Tuning an antibody against a tRNA methyltransferase

The target is a tRNA methyltransferase from a Nitrospinota bacterium, possibly a single domain of it: MEPDKTLDLLGEICPMTWVRTKLALEEMKPGEVLEVWLDEGEPSESVPISAQAERIQHVSSRPGEKGGVAVLLQKPKSDLP

The starting antibody Fv has heavy (H:) and light (L:) chains, each numbered sequentially: VH: EVQLVQSGAEVKKPGESLKISCKGSGYNYTHSKDGWVRQMPGEGLEWLGIIYLDFSFTKYSPSFQGQVTISVDKSINTAYLHWSSLKASDTAMYFCARHNNLIITRRKKEAHIHPWGQGTLVTVSS VL: EIQMTQSPSTLSASVGDRVTITCRASQSYSYRTAWYQQKPGKAPKLLIYKGSNLASGVPSRFSASGSGTEFTLTISGLQPDDFATYYCQQNYQGVWAFGQGTKVEIK

Predicted starting complex, target first:
Amino acid sequence: MEPDKTLDLLGEICPMTWVRTKLALEEMKPGEVLEVWLDEGEPSESVPISAQAERIQHVSSRPGEKGGVAVLLQKPKSDLP
Amino acid sequence: EVQLVQSGAEVKKPGESLKISCKGSGYNYTHSKDGWVRQMPGEGLEWLGIIYLDFSFTKYSPSFQGQVTISVDKSINTAYLHWSSLKASDTAMYFCARHNNLIITRRKKEAHIHPWGQGTLVTVSS
Amino acid sequence: EIQMTQSPSTLSASVGDRVTITCRASQSYSYRTAWYQQKPGKAPKLLIYKGSNLASGVPSRFSASGSGTEFTLTISGLQPDDFATYYCQQNYQGVWAFGQGTKVEIK
Repeated sequence: MEPDKTLDLLGEICPMTWVRTKLALEEMKPGEVLEVWLDEGEPSESVPISAQAERIQHVSSRPGEKGGVAVLLQKPKSDLP
Repeated sequence: EVQLVQSGAEVKKPGESLKISCKGSGYNYTHSKDGWVRQMPGEGLEWLGIIYLDFSFTKYSPSFQGQVTISVDKSINTAYLHWSSLKASDTAMYFCARHNNLIITRRKKEAHIHPWGQGTLVTVSS
Repeated sequence: EIQMTQSPSTLSASVGDRVTITCRASQSYSYRTAWYQQKPGKAPKLLIYKGSNLASGVPSRFSASGSGTEFTLTISGLQPDDFATYYCQQNYQGVWAFGQGTKVEIK
């Protein structure tokens, strides 16, 4: 799945990782995919959890090309009814 | 195009307070972070701490925790380094530097910008 | 926390030489390594960011590489303007870690 946007948060501290991810998602259209580059450990574990709590789909997590973890999140294709 | 301009040199006595500034221009500071770095005479670079400009969130080096305060005034795009009580051992050159996160669209790369201020010499002596 | 060890501390070289400066990190974050040049009385100047990317306006004789915990800055064909002190840096979760510096001097 090709992302519509990529956000480089390597080296970023929690909770700023989720704050900046959420801000990016708020500017995106329904159904769009955001790829986020995060450090291994707490950042890559907590961002998907926070996203799912706000109804953002965690599509995948994979090893980052430049290290860390590449997390794919998908904004809901439509707001509920 | 992006510039950081620091306040001028300071000569102070032990026990006095001091606040030095780092003003940015030519750049949207949203999502930017300012780091402060000390360089004692003839020595290397030491990180003091960082502040997230959009949230005023700070993280300090353990070596400097409680000794300085980092703050920001977003309305004038200015970060500050503040001592409540200076010591002679605070004599050094102080730099600010700014980083921002990159948003990478499918086909574009944004320019990577790491501006540094020109430095502020702080001299603390009796 | 990240510890950065830079070698050599001082390097004597002639114009035209190829010089290599090595930095070792306590943890493997090659994609976050940056290199700076500093001249006396001046602010550090960014040369290399995110491991190997040349900063705007920096001559192509500067290059960097590395993997794991070892990173290198190379100057191919040293010029008079290149006599300065060089620092490596890594950024991890808001922490900025600097090497202790390498002074490049005229032989």

Every structure, gain, loss and tie described here is computed rather than measured.

Problem: Were the binder to carry H:His31→Asp, H:Arg106→Lys and L:Gln93→Asn, how would it fare relative to the starting design, our reference?

Solution: Likely on par, so the reference stays. In CDR-H1, H:Asp31 gives up a hydrogen bond to target Arg20 and contact with Leu23. In CDR-H3, H:Lys106 loses the salt bridge to target Asp4, while L:Asn93 preserves the CDR-L3 contacts. A new backbone hydrogen bond from H:Thr30 to target Arg20 may offset the losses.

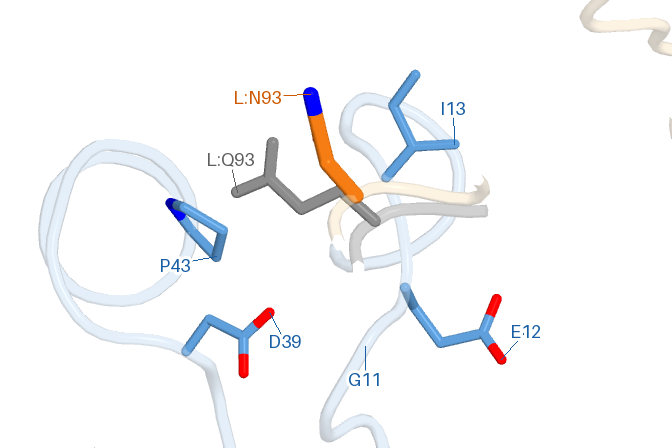
L:Gln93→Asn near target Gly11 and Ile13, with the old side chain gray, the new one orange and target residues blue. Each close-up shows one of several predicted models, with close polar atoms joined by dashes; a bond that most other predictions lack is treated as absent in the text.

Problem: Are H:Ile103→Val, H:Arg106→Gln and L:Asn91→Glu bad news for binding?

Solution: No, the prediction is neutral, and the changes are dropped. H:Val103 gains contact with target Lys5, and H:Gln106 trades the salt bridge for contact with target Glu2. In CDR-L3, L:Glu91 puts a negative charge near the target's negative Glu12. Gains and costs may cancel.

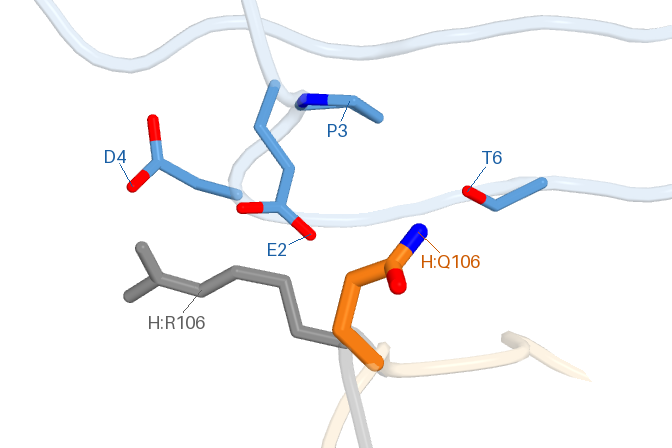
H:Arg106→Gln near target Glu2, Pro3 and Asp4.

Problem: Are H:Asp54→Trp, H:Phe57→Ile and L:Arg32→Lys likely to hurt the interaction?

Solution: Yes, they are predicted to hurt it and are not kept. In the reference's CDR-H2, H:Asp54 pairs with target Arg20 and H:Phe57 rests on target Met16. In CDR-L1, L:Arg32 pairs with target Asp39. The variant cannot be placed reliably, so contacts cannot show which change matters.

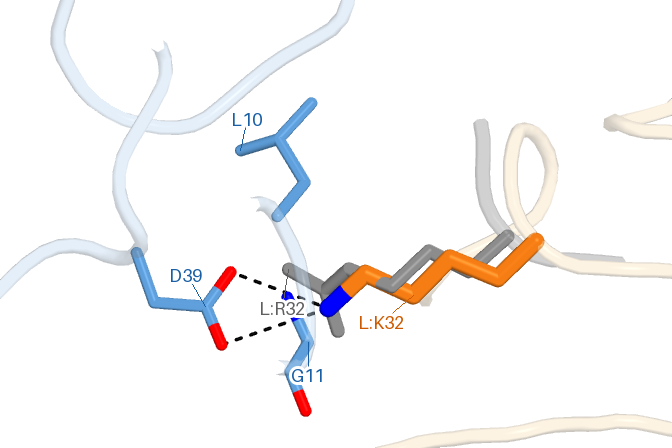
L:Arg32→Lys with target Leu10, Gly11 and Asp39.

Problem: Would the L:Tyr92→Ser variant bind better or worse than the reference?

Solution: Neither; predicted binding is about the same, and the tyrosine stays. This CDR-L3 residue only grazes target Gly11 and Asp39, and serine still grazes Gly11, so the ring probably contributes little here. Contact with target Ile13 passes from H:Lys59 to H:Phe57.

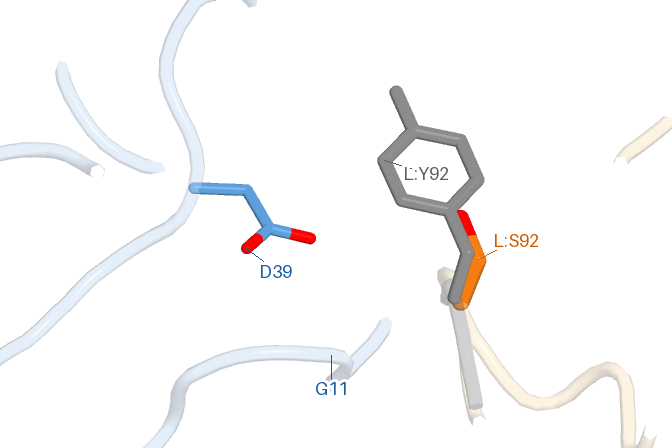
L:Tyr92→Ser beside target Gly11 and Asp39.

Problem: Is this binder improved by H:Phe55→Leu and H:Leu102→Tyr?

Solution: It appears not; the prediction is about level, and neither is kept. In CDR-H2, H:Phe55 spans the target's hydrophobic Met16, Val19 and Leu23, whereas leucine reaches only Met16. In CDR-H3, H:Tyr102 loses a backbone hydrogen bond to target Asp8. The contacts do not explain why these losses are tolerated.

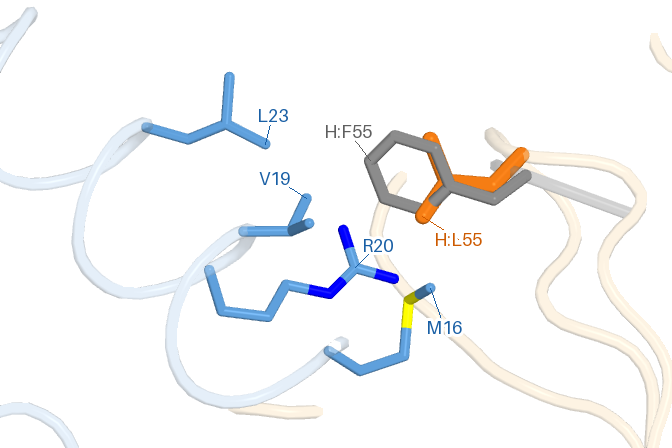
H:Phe55→Leu near target Met16, Val19 and Leu23.

Problem: Were the binder to carry H:Ile104→Gln, how would it fare?

Solution: Likely on par with the reference, which stands. Glutamine loses contact with target Trp37 but retains the CDR-H3 hydrogen bond to target Thr6, which uses only backbone atoms. New contacts from H:Arg106 to target Glu2, Pro3 and Asp4 may compensate.

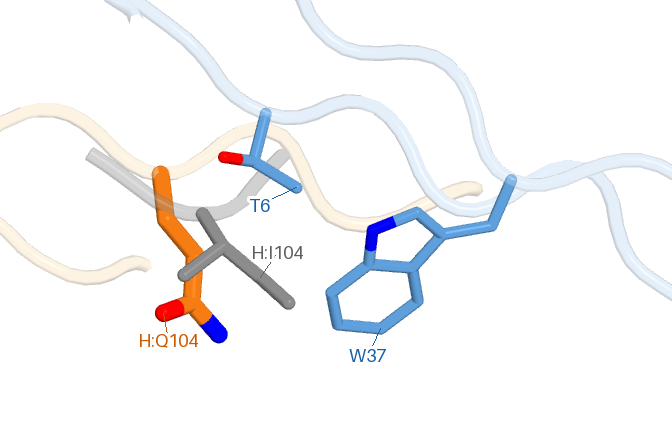
H:Ile104→Gln beside target Thr6 and Trp37.

Problem: Is H:Tyr52→Asp bad news for binding?

Solution: No, good news: predicted binding rises, and this becomes the reference. The CDR-H2 tyrosine hydrogen-bonds to target Glu12 and lies against Ile13 and Met16. The small, negative aspartate instead forms a salt bridge with the target's helical Arg20.

The binder also shifts. H:His31 gains contact with target Leu7 and Ala24 and a hydrogen bond to Glu27, while H:Leu102 and H:Ile104 lose their backbone bonds to the target. The benefit may come from both the charge pairing and the new seating.

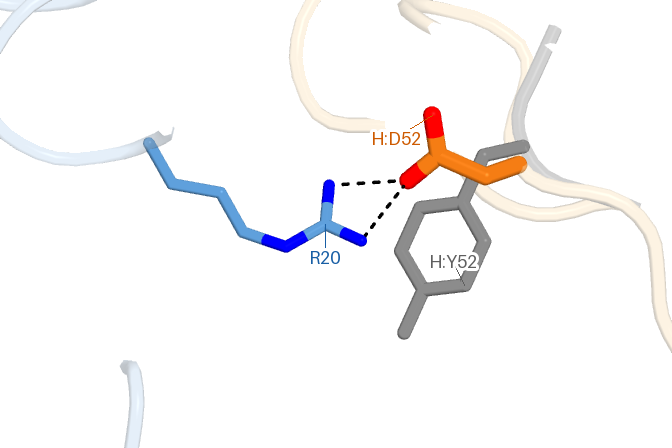
H:Tyr52→Asp near target Arg20, with the old binder laid onto the new pose.

Problem: Is H:Leu102→Asn likely to hurt the interaction?

Solution: Yes, it is predicted to hurt, so leucine stays. H:Leu102 now nestles against the target's strand residues Lys5 and Leu7, whereas polar asparagine only skims that strand. The pose moves, taking H:His31 off target Leu7, Leu23 and Ala24 and bringing H:Asp52 near the like-charged target Glu12. Leucine may help hold the reference pose.

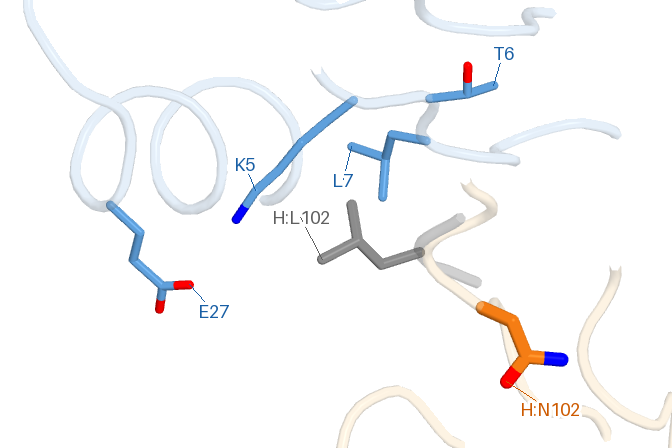
H:Leu102→Asn near target Lys5, Thr6 and Leu7.

Problem: Would H:Phe55→Leu alone bind better or worse than the reference?

Solution: Worse, by prediction, so phenylalanine stays. Its ring covers target Met16, Val19, Arg20 and Leu23, and leucine reaches just the first two. H:Asp54 also loses contact with target Leu23. The same change is tolerated alongside H:Leu102→Tyr in the starting design, so the ring's value seems to depend on the pose or the surrounding sequence.

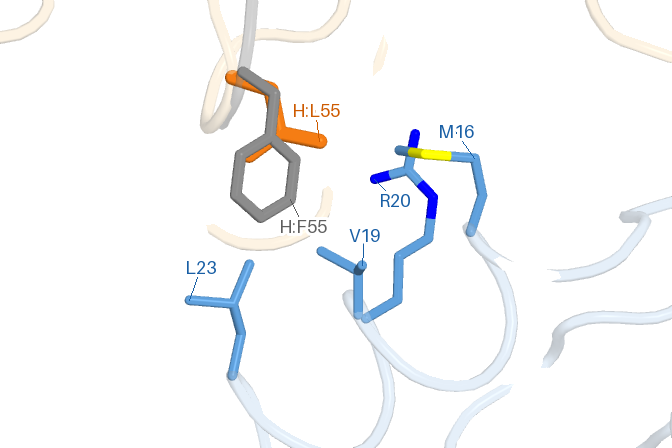
H:Phe55→Leu with target Met16, Val19, Arg20 and Leu23.

Problem: Is this binder improved by H:Asp52→Pro and L:Tyr31→Arg?

Solution: It appears not; predicted binding worsens sharply, and both are dropped. Proline cannot make the salt bridge to target Arg20. In CDR-L1, arginine replaces a ring lying against target Glu65 and Lys66. Either could be costly, but no dependable pose emerges to tell them apart.

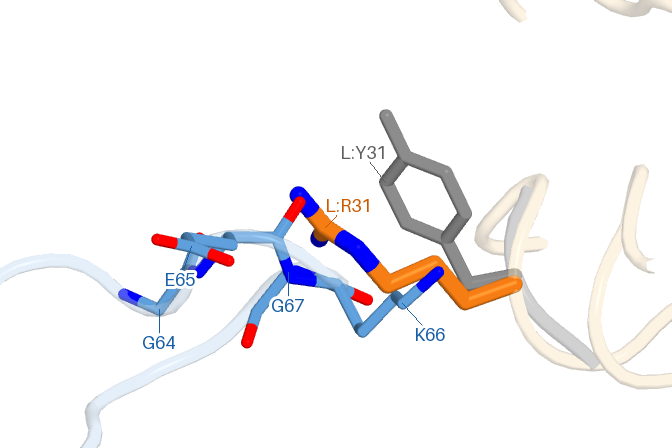
L:Tyr31→Arg near target Glu65 and Lys66, with the variant laid onto the earlier design's pose.

Problem: Were the binder to carry H:Phe55→Leu, H:Arg106→Ile and L:Arg32→Lys, how would it fare?

Solution: Likely far worse than the reference, which stands. The first change is already unfavorable alone, isoleucine cannot form a salt bridge with target Asp4, and the hydrogen bond from L:Arg32 to the backbone of target Leu10 is put at risk. These costs may accumulate, though the variant's placement is too uncertain to say.

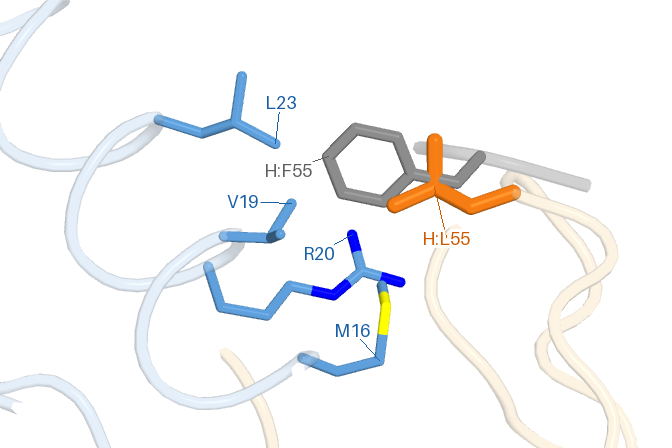
H:Phe55→Leu beside the target helix bearing Met16, Val19 and Leu23.

Problem: Are H:Asp54→Asn and H:Leu102→Phe bad news for binding?

Solution: Yes, predicted binding suffers greatly, and neither is kept. In the reference, H:Asp54 touches target Leu23 and H:Leu102 fits against target Lys5 and Leu7. Phenylalanine might be too bulky in this pose, but without a trustworthy structure or separate variants, that remains a guess.

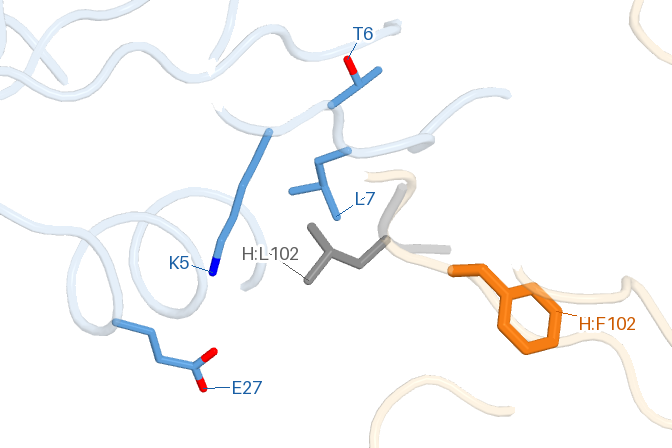
H:Leu102→Phe near target Lys5, Leu7 and Glu27.

Problem: Are H:Phe57→Trp, H:Asn101→Asp and H:Arg106→Met likely to hurt the interaction?

Solution: Yes, the predicted loss is large, and the reference stays. In CDR-H3, H:Asn101 lies against target Asp8 and bonds to its backbone, so an aspartate there could be repelled. Methionine forfeits the salt bridge to target Asp4, and tryptophan adds bulk by target Met16. The variant finds no convincing pose, leaving the cause open.

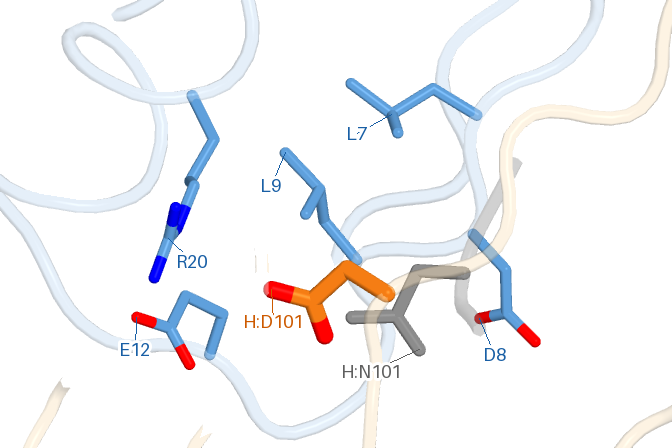
H:Asn101→Asp near target Asp8, Leu9 and Glu12.

Problem: Would a variant with H:Ile104→Phe, H:Arg106→Lys and L:Tyr31→Thr bind better or worse?

Solution: Better, by prediction, and it becomes the reference. Where H:Ile104 only brushes target Asp4, phenylalanine lies along target Lys5 and Thr6 and bonds to the Thr6 backbone. H:Lys106 swaps the salt bridge with target Asp4 for a backbone bond, which H:Thr105 loses. L:Thr31 replaces ring packing with a hydrogen bond to the backbone of target Lys66. Closer pairing with the target strand may help, but no single change can take the credit.

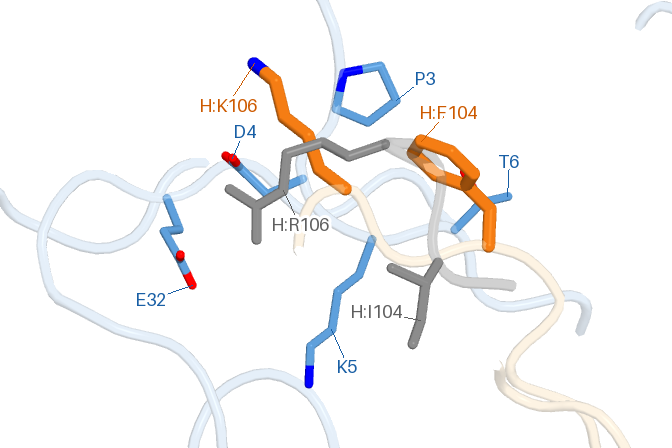
H:Arg106→Lys and H:Ile104→Phe along target Pro3, Asp4, Lys5 and Thr6.

Problem: Is this binder improved by H:Asp54→Tyr and L:Gln93→Gly?

Solution: It appears so; predicted binding rises, and both are kept. H:Tyr54 touches target Leu23 as aspartate does, and a ring plausibly suits that hydrophobic neighbor better. L:Gly93 gives up target Ile13 but retains the backbone bond to Gly11. Elsewhere, H:Thr30 gains target Leu23 and H:Asn101 adds a hydrogen bond to target Asp8, while H:Phe55 and H:Phe104 lose packing against target Met16 and Thr6, respectively. The two changes' contributions cannot be separated.

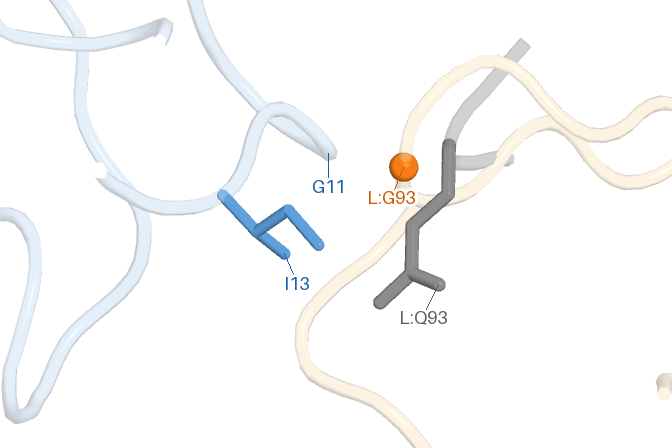
L:Gln93→Gly beside target Gly11 and Ile13.

The best design carries H:Tyr52→Asp, H:Asp54→Tyr, H:Ile104→Phe, H:Arg106→Lys, L:Tyr31→Thr and L:Gln93→Gly. It has a confidently modelled interface and is predicted to bind far better than the start: VH: EVQLVQSGAEVKKPGESLKISCKGSGYNYTHSKDGWVRQMPGEGLEWLGIIDLYFSFTKYSPSFQGQVTISVDKSINTAYLHWSSLKASDTAMYFCARHNNLIFTKRKKEAHIHPWGQGTLVTVSS VL: EIQMTQSPSTLSASVGDRVTITCRASQSYSTRTAWYQQKPGKAPKLLIYKGSNLASGVPSRFSASGSGTEFTLTISGLQPDDFATYYCQQNYGGVWAFGQGTKVEIK

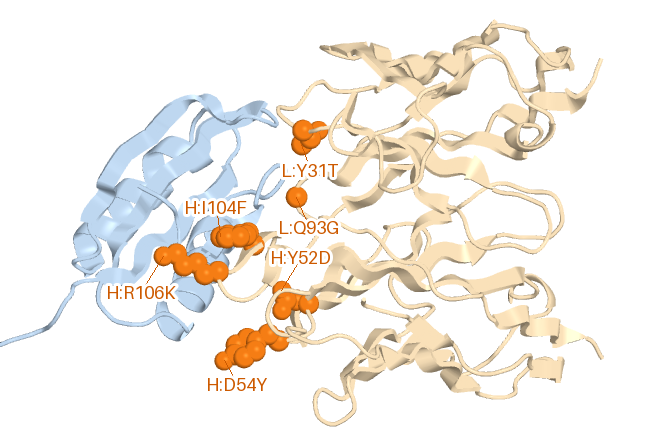
The final complex, with the target pale blue, the binder pale orange and side chains that differ from the start as orange spheres.

Over the target's helix, the predictions favor a small acid among aromatic rings. H:Asp52 pairs with target Arg20, while H:Tyr54, H:Phe55 and H:Phe57 together cover target Met16, Val19 and Leu23. H:His31 adds packing and a hydrogen bond to target Glu27.

Along the target's strand and following loop, they favor backbone pairing supported by hydrophobic side chains. In the final model, H:Asn101, H:Ile103 and L:Gly93 bond to target Asp8, Thr6 and Gly11, respectively, with H:Leu102 against target Lys5 and H:Ile103 against target Trp37. Positive H:Lys33 and L:Lys50 meet the target's Glu12 and Asp8.

In this pose, the predictions most clearly disfavor shrinking H:Phe55 to leucine or replacing H:Leu102 with polar asparagine. Proline at H:52, an acid at H:101, phenylalanine at H:102, a hydrophobic residue at H:106 and lysine at L:32 also deserve caution, although each appears only in combination with other changes.